Researcher: The target is a YbhB/YbcL family Raf kinase inhibitor-like protein from Rhodospirillales: MMIVTSSAIKNGYFDDKYGKRGNDTEKKVPLLSFPFEIAEEPEGTVSYAWILEDEDAVPVAGFSWIHWMAANVRKKFIPEDFSRQNKDAIQGENSWGLIGYGGMTPPNTTHRYDLHVYALDTTLELQQGFSIEDLYRAMGEHILDSFTLSGKYTC

Our starting template is a 70-residue minibinder: NFRELIKKMKKVKDEEELEKVLKEMLKVIMEANPSLNEEAAEELKKKLLKMYKETGDPMEVYIELMINFV

Predicted starting complex, target first:
């Protein structure tokens, strides 16, 4: 079964640098994406997709806050700053209205952030700035396996 | 429904439209955040309208609004 790990998470917490206490922000939105690694993917895996979301934002936003979506990734090692440095991935529009990664900024309590990673038997027909609905529709029956990596970030 | 407000914010063309959308957004936020009273919300709205006058960018205003709640 596929597993996902990250050197950015220690004792269940993301390193400060990937959220509001980091030094890489634009208009207060953290832009430095965290690294992670995929292993034990099923045979027939062609590409990866993922959704980074915060369900603790639901009371304010009326839906889970989407921090990052990517698709058509062919690498199992995702380096730090992949969101800005990648050449070939298609990335979705996050809930900040930006394409790519927008980091963790919990205002008053510790929030939990879930990275849902999908192993797919194909690449997907998506455009840059796709919505979460576009991603779910495109993935459809192509999902071979999934894994959720979770970490907290303090306010 | 809040997603529809975000779509409206992207299409804002002037300060009058911005204020209408901000009022709706703040109403939703106040329901979820009891510590944000009407006086504080009005002050926040005024600051955001000033920011719009300076930047002309409704999405920058949206980000500045939401960074303190999500």
């Amino acid at each position: 079964m596929m597993i996902v790990t990250s050197s950015a998470i220690k004792n269940g917490y993301f390193d400060d640098k990937y959220g509001k206490r980091g030094n890489d922000t634009e208009k207060k939105v953290p832009l430095l994406s965290f690294p992670f690694e995929i292993a034990e993917e099923p045979e027939g895996t062609v590409s990866y997709a993922w959704i980074l979301e915060d369900e603790d934002a639901v009371p304010v936003a009326g839906f889970s806050w989407i921090h990052w979506m990517a698709a058509n990734v062919r690498k199992k090692f995702i380096p730090e700053d992949f969101s800005r440095q990648n050449k070939d991935a298609i990335q979705g529009e996050n809930s900040w209205g930006l394409i790519g990664y927008g980091g963790m900024t919990p205002p008053n309590t510790t929030h939990r952030y879930d990275l849902h990673v999908y192993a797919l038997d194909t690449t997907l027909e998506l455009q840059q700035g796709f919505s979460i609905e576009d991603l779910y529709r495109a993935m459809g029956e192509h999902i071979l396996d999934s894994f959720t990596l979770s970490g907290k970030y303090t306010c | 429904n809040f997603r529809e407000l975000i779509k409206k914010m992207k299409k804002v063309k002037d300060e009058e439209e911005l204020e209408k959308v901000l009022k709706e957004m703040l109403k939703v936020i106040m329901e979820a955040n009891p510590s944000l009273n009407e006086e504080a919300a009005e002050e926040l709205k005024k600051k955001l309208l000033k920011m719009y006058k300076e930047t002309g960018d409704p999405m920058e205003v949206y980000i500045e609004l939401m960074i303190n709640f999500v």

What is the site like?

Modeller: It is mostly loops. The target offers hydrophobic V60, F63, W65 and W96, alongside basic K27 and K28 and acidic E93. The binder approaches with helices 1, 2 and 4. All structures and binding effects here are computed estimates, untested by experiment.

Researcher: The first mutant has the replacements F2W, E64D and L65M. F2 rests on target F63, E64 pairs with target K28, and L65 has no stable contact. My colleague expects weaker binding. Is that so?

Modeller: No, it is predicted to bind more strongly and becomes the template. W2 and D64 keep those partners, and M65 stays uninvolved. The larger ring may cover target F63 better, though no replacement can be credited separately.

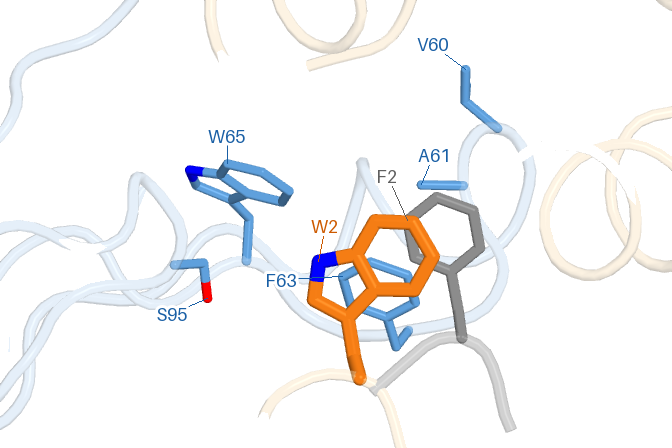
F2W near target F63 and W65, with the old side chain gray, the new one orange and target residues blue. Here and below, any dashes link polar atoms that lie close in one sampled model; some don't hold up in repeat predictions, and the text doesn't count them.

Researcher: Next are N33D, Y62S, F69I and V70Y. N33 and F69 touch target V60, Y62 and V70 touch target W96, and Y62 hydrogen-bonds to the target's S95 backbone. Is this mutant worse?

Modeller: Yes, far worse in the prediction. D33 and S62 have no lasting contacts, I69 only grazes target P107, and Y70 lies on target A57 and W65. Serine is probably too short to do the tyrosine's job.

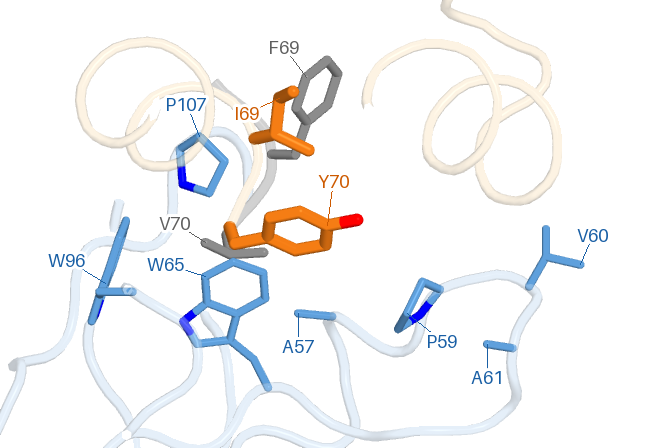
V70Y and F69I amid target A57, V60, W65, W96 and P107.

Researcher: Good or bad for binding: M66V with N68V? M66 lies against target W65, and N68 skims target P107 and N108.

Modeller: Neither, by the prediction, so the template stays. V66 touches target W65 and W96, while V68 remains peripheral. A smaller hydrophobic residue seems adequate at 66.

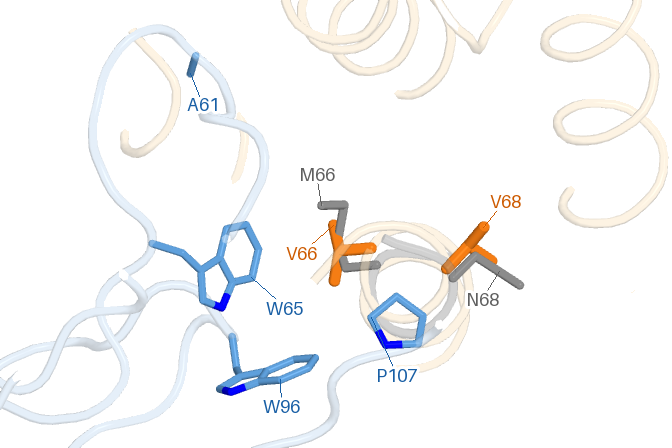
M66V and N68V beside target W65, W96 and P107.

Researcher: Can you tell me whether K7Q with N68Q improves or worsens binding? K7 has no regular partner, and N68 only skims the target.

Modeller: It improves predicted binding, and both replacements enter the template. Q7 hydrogen-bonds to target E93, while Q68 stays marginal and binder F69 eases off target V60. The new bond is a plausible but unproven cause.

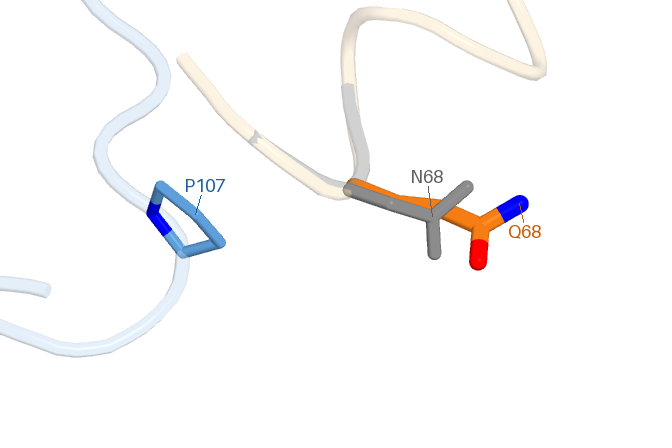
N68Q next to target P107.

Researcher: My colleague thinks W2F, Q7H, V28L and M59Y together weaken binding. W2 touches target F63, Q7 bonds to target E93, V28 brushes target A61 and F63, and M59 brushes target W96 and G97. Do you agree?

Modeller: Yes, the predicted loss is large. Yet F2 and H7 keep their partners, and Y59 gains target K27, L98 and the W96 backbone. L28 loses touch, and binder I6 and E60 leave target S95 and K27. The new tyrosine may disturb existing packing.

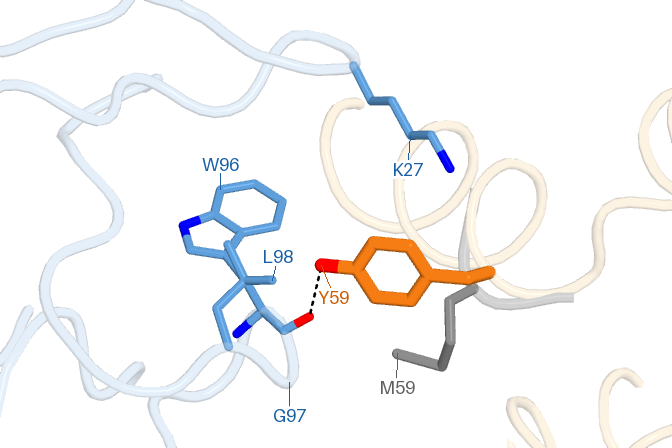
M59Y among target K27, W96, G97 and L98.

Researcher: Take I6F, D57H and Y62N. I6 sits on target S95, D57 forms a salt bridge with target K27, and Y62 engages target S95 and W96. Is the mutant worse?

Modeller: Yes, it is predicted to be much worse. No reliable bound arrangement emerges, so its contacts are unknown. Crowding at 6, or losing the charge or the tyrosine ring, could contribute.

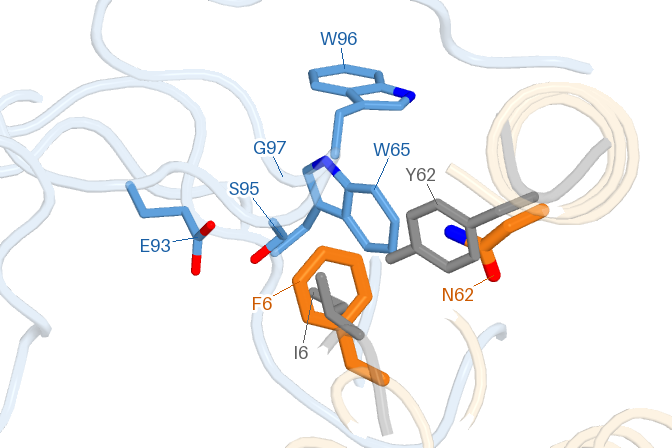
I6F and Y62N near target E93, S95 and W96.

Researcher: Good or bad: N33V, E60I, Y62M and I63L? N33 bonds to the target's V60 backbone, E60 leans on target K27, Y62 engages target S95 and W96, and I63 touches target V29 and W96.

Modeller: Very bad, as modelled. I60 and L63 keep their packing, but V33 disengages and M62 merely brushes target W96. Neither side chain can replace the lost backbone hydrogen bonds, which may explain the drop.

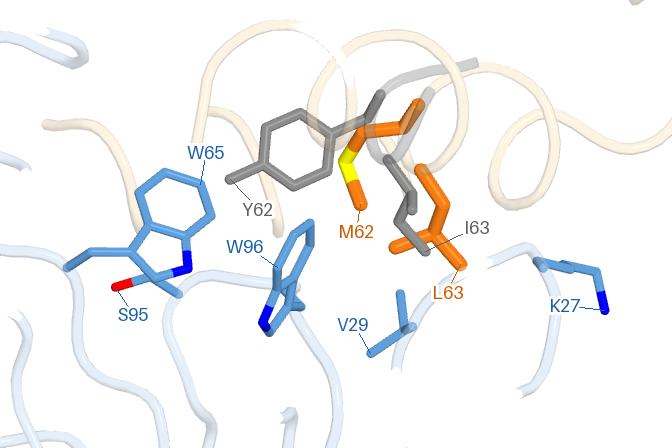
I63L and Y62M with target K27, V29, S95 and W96.

Researcher: Do R3Y and K10E improve or worsen binding? R3 and K10 form salt bridges with target E93 and bond to the target backbone at G129 and G97, respectively.

Modeller: They worsen predicted binding. Y3 retains only packing on target S131, E10 puts a negative charge beside target E93, and binder N33 releases target V60. Trading attraction for repulsion is a likely cause.

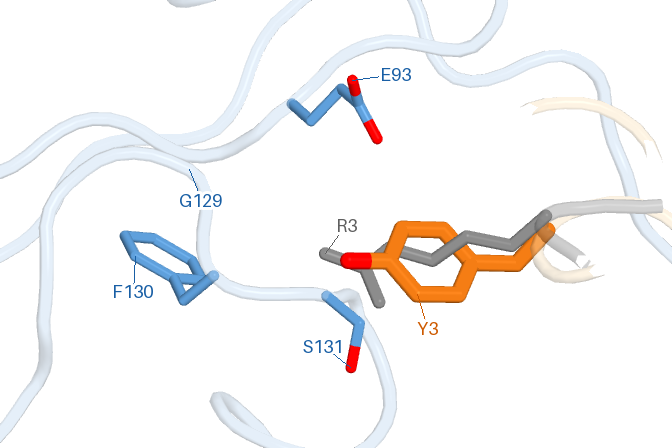
R3Y near target E93, G129 and S131.

Researcher: My colleague expects R3L, E60L and F69L to bind more poorly. R3 engages target E93, G129 and S131, E60 touches target K27, and F69 skims target V60 and P107. Is that true?

Modeller: Yes, the prediction agrees. L60 and L69 keep similar contacts, but L3 scarcely reaches target S131 and E133, and binder V70 leaves target W96. Leucine cannot supply arginine's charge or hydrogen bonds, which probably matters.

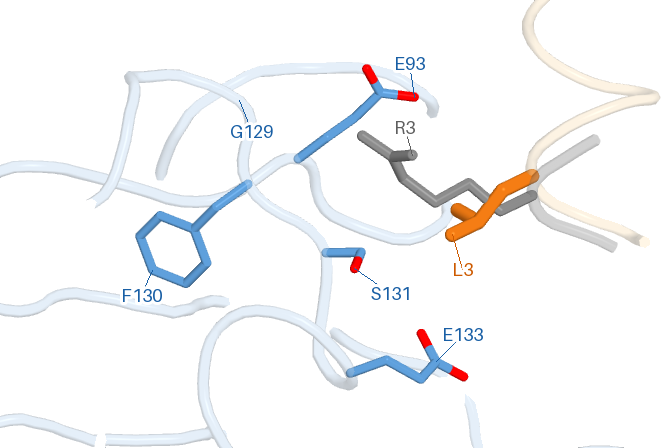
R3L near target E93, G129, S131 and E133.

Researcher: Is a mutant with D57E, E60Y and Y62F worse? D57 and E60 meet target K27, while Y62 packs against target W96 and bonds to its S95 backbone.

Modeller: Yes, markedly worse by prediction. E57 and Y60 still meet target K27, and F62 still covers target W96. The S95 bond disappears, as does binder N33's hold on target V60. The tyrosine hydroxyl looks valuable, although this mutant does not isolate it.

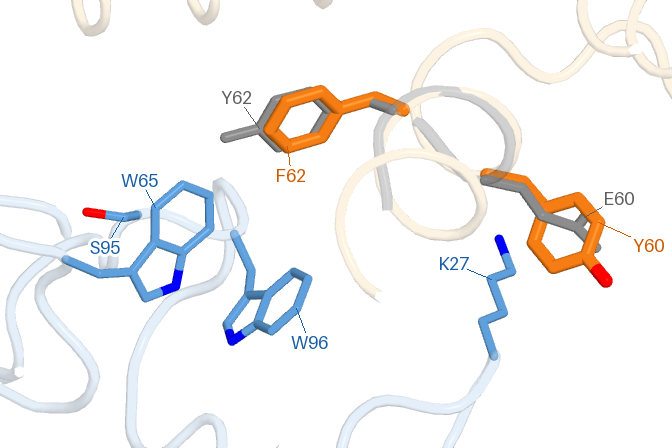
Y62F and E60Y beside target K27, S95 and W96.

Researcher: Good or bad: W2L, D57A, E60L and V70I? W2 touches target F63, D57 and E60 meet target K27, and V70 touches target A57, W65 and W96.

Modeller: Neither. Predicted binding is comparable, and the template stays. A57 loses the salt bridge and binder K10 leaves target G97, but L60 keeps its contact, L2 adds target W65 and I70 adds target A61. Extra hydrophobic packing may offset the polar losses.

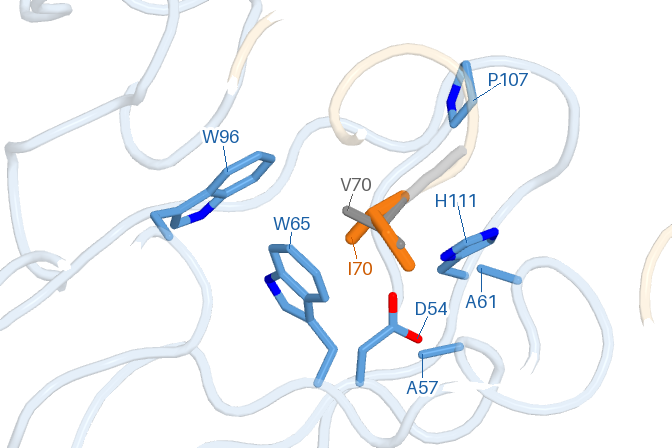
V70I among target A57, A61, W65 and W96.

Researcher: Can you tell me whether W2F with Q7R helps or hurts? W2 rests on target F63, and Q7 bonds to target E93.

Modeller: It hurts predicted binding greatly. F2 keeps its partner, but R7 finds none, and binder R3 shifts from target E93 and G129 to E133. Another positive charge may upset the arrangement around target E93, though the smaller ring could also contribute.

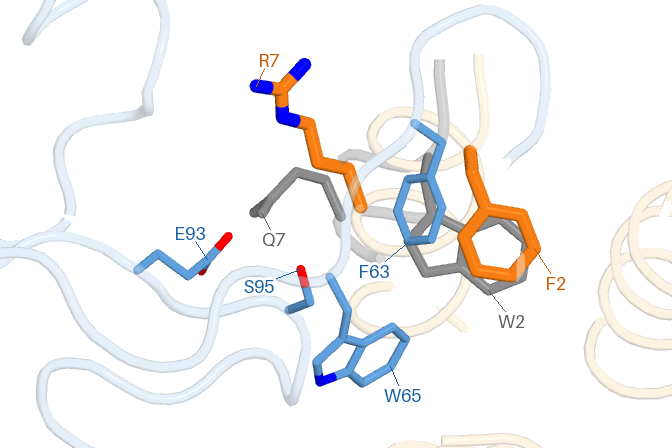
W2F and Q7R near target F63 and E93.

Researcher: My colleague suspects K10G, A32E and N33D weaken binding. K10 engages target E93 and G97, A32 grazes the target loop around P59, and N33 holds target V60. Is that so?

Modeller: Yes, severely, in the model. E32 and D33 touch target P59 and V58, but G10 contacts nothing and binder Q7 loses target E93. Glycine removes a charge and may loosen the helix, while aspartate cannot donate asparagine's hydrogen bond.

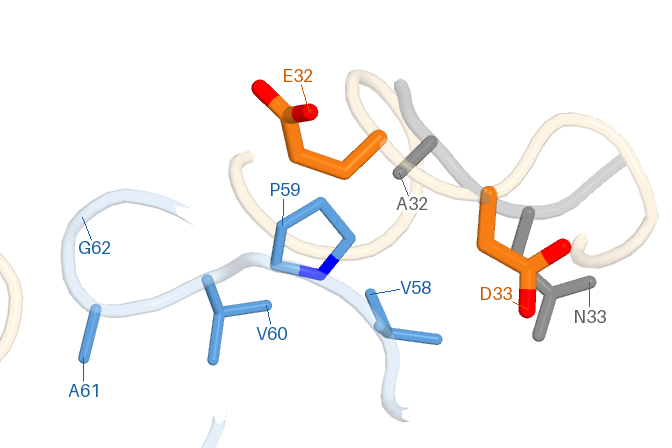
A32E and N33D along target V58, P59 and V60.

Researcher: Is Q68L with F69D worse? Q68 only skims target P107 and N108, and F69 skims target V60 and P107.

Modeller: Yes, predicted binding is far poorer. L68 has no stable contact, D69 grazes target P107, and binder N33 and V70 leave target V60 and W96. Perhaps F69 supports those residues in a way that a small acid cannot.

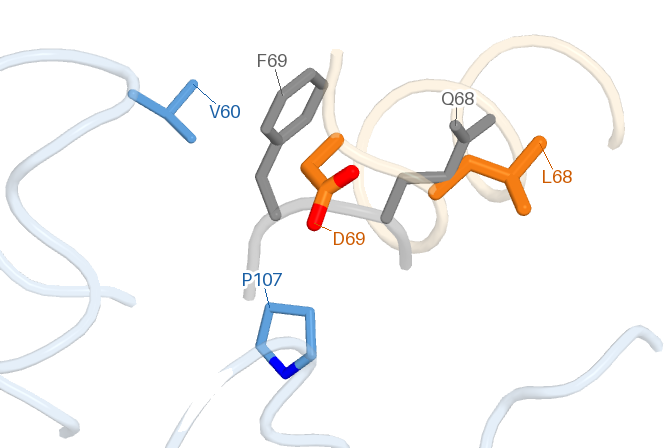
F69D and Q68L near target V60 and P107.

Researcher: Good or bad: Q7K with D64Y? Q7 bonds to target E93, and D64 pairs with target K28.

Modeller: Bad, according to the prediction. Neither new residue finds a lasting partner, so either loss could be responsible. Like arginine, lysine at 7 fails to pair with target E93 despite its opposite charge.

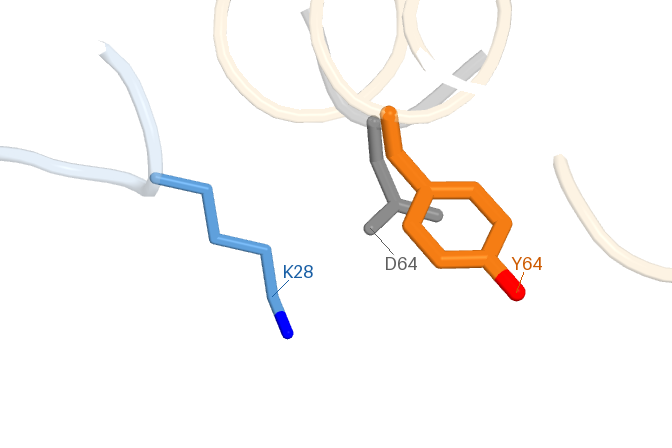
D64Y beside target K28.

Researcher: Do R3W, I63L and M66A improve or worsen binding? R3 engages target E93, G129 and S131, I63 touches target V29 and W96, and M66 touches target W65.

Modeller: They worsen it sharply in the prediction. L63 and A66 still reach their partners. W3 lies against target E93 and S131 without the salt bridge or backbone bond, and binder N33 loses its bond to target V60. Packing alone seems a poor substitute for arginine.

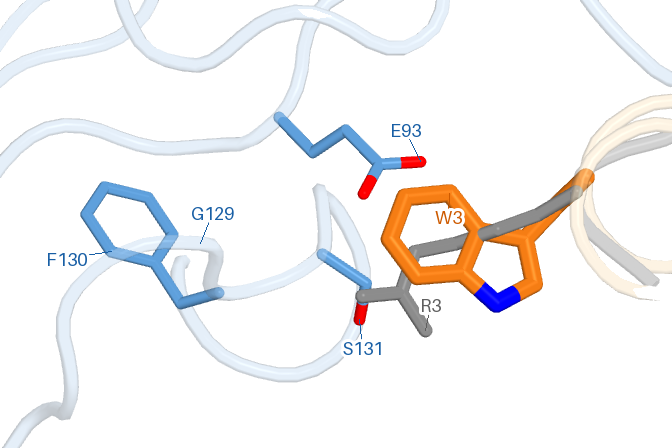
R3W against target E93, G129 and S131.

Researcher: My colleague expects poorer binding from I6V, K45L, K47E and I67L. I6 touches target S95, I67 touches target K28 and W96, and both lysines, in helix 3, lack stable target contacts. Is that true?

Modeller: No, predicted binding is stronger, and this becomes the template. L67 adds target T105, V6 makes only light contact, and L45 and E47 stay uninvolved. Binder D64 loses its salt bridge to target K28, so that pairing appears dispensable. Leucine may fit better at 67, but helix 3 could also contribute indirectly.

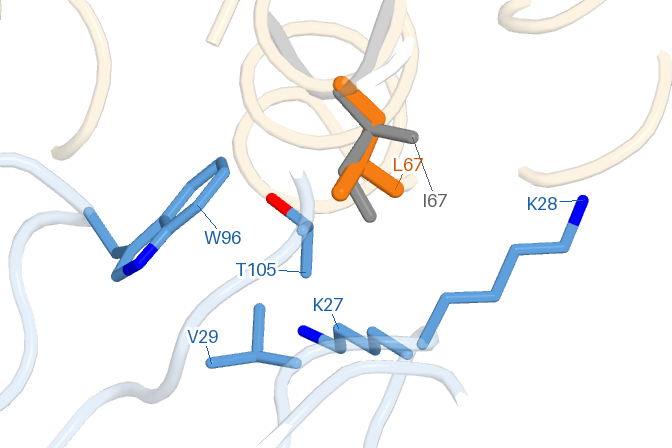
I67L among target K28, W96 and T105.

Researcher: Is R3I with D57P worse? R3 engages target E93, G129 and S131, and D57 pairs with target K27.

Modeller: Yes, it is computed to be far worse, with no trustworthy bound structure to inspect. Isoleucine cannot make arginine's polar contacts, and proline may distort the loop before helix 4.

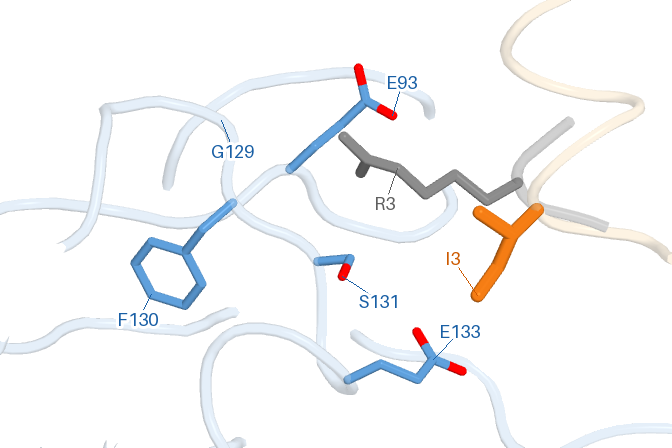
R3I laid onto the template's pose, near target E93, G129 and S131.

Researcher: Good or bad: W2M with F69M? W2 rests on target F63, and F69 skims target V60, P107 and H111.

Modeller: Very bad, as predicted. Both methionines keep similar contacts, but binder V28 leaves target F63, and binder V70 loses a backbone hydrogen bond to target T105. The rings may help position their neighbours, although leucine at 2 is tolerated in another combination.

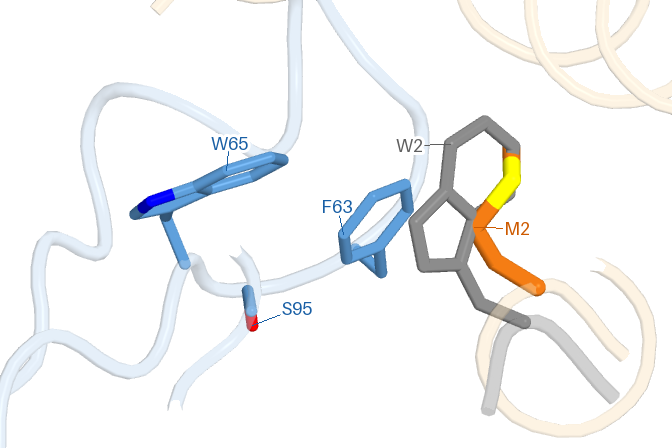
W2M near target F63, W65 and S95.

Researcher: Which design is best overall?

Modeller: The template carrying F2W, I6V, K7Q, K45L, K47E, E64D, L65M, I67L and N68Q. It is predicted to bind far better than the start, with a confidently modelled interface. Its sequence is: NWRELVQKMKKVKDEEELEKVLKEMLKVIMEANPSLNEEAAEELLKELLKMYKETGDPMEVYIDMMLQFV

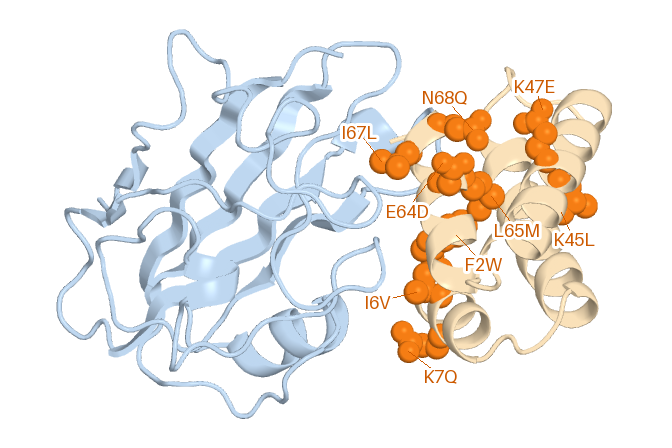
The final complex, with the target pale blue, the binder pale orange and side chains that differ from the start as orange spheres.

Researcher: What does this target want from a binder?

Modeller: The predictions favor binder R3 and K10 as positive partners for target E93, with neutral Q7 adding a hydrogen bond. They favor side chains that bond to the target backbone: R3 to G129, K10 to G97, N33 to V60 and Y62 to S95. Hydrophobic binder residues I63, M66, L67 and V70 join Y62 in covering the target's W65 and W96 patch, while W2 and V28 cover target F63. Binder F69 seems worth keeping despite its light contact, whereas the salt bridges to target K27 and K28 look negotiable.

The predictions argue against an uncharged residue at binder position 3, a positive one at 7, an acid or glycine at 10, and replacing N33 or Y62. Since every mutant combines replacements, these preferences remain inferences.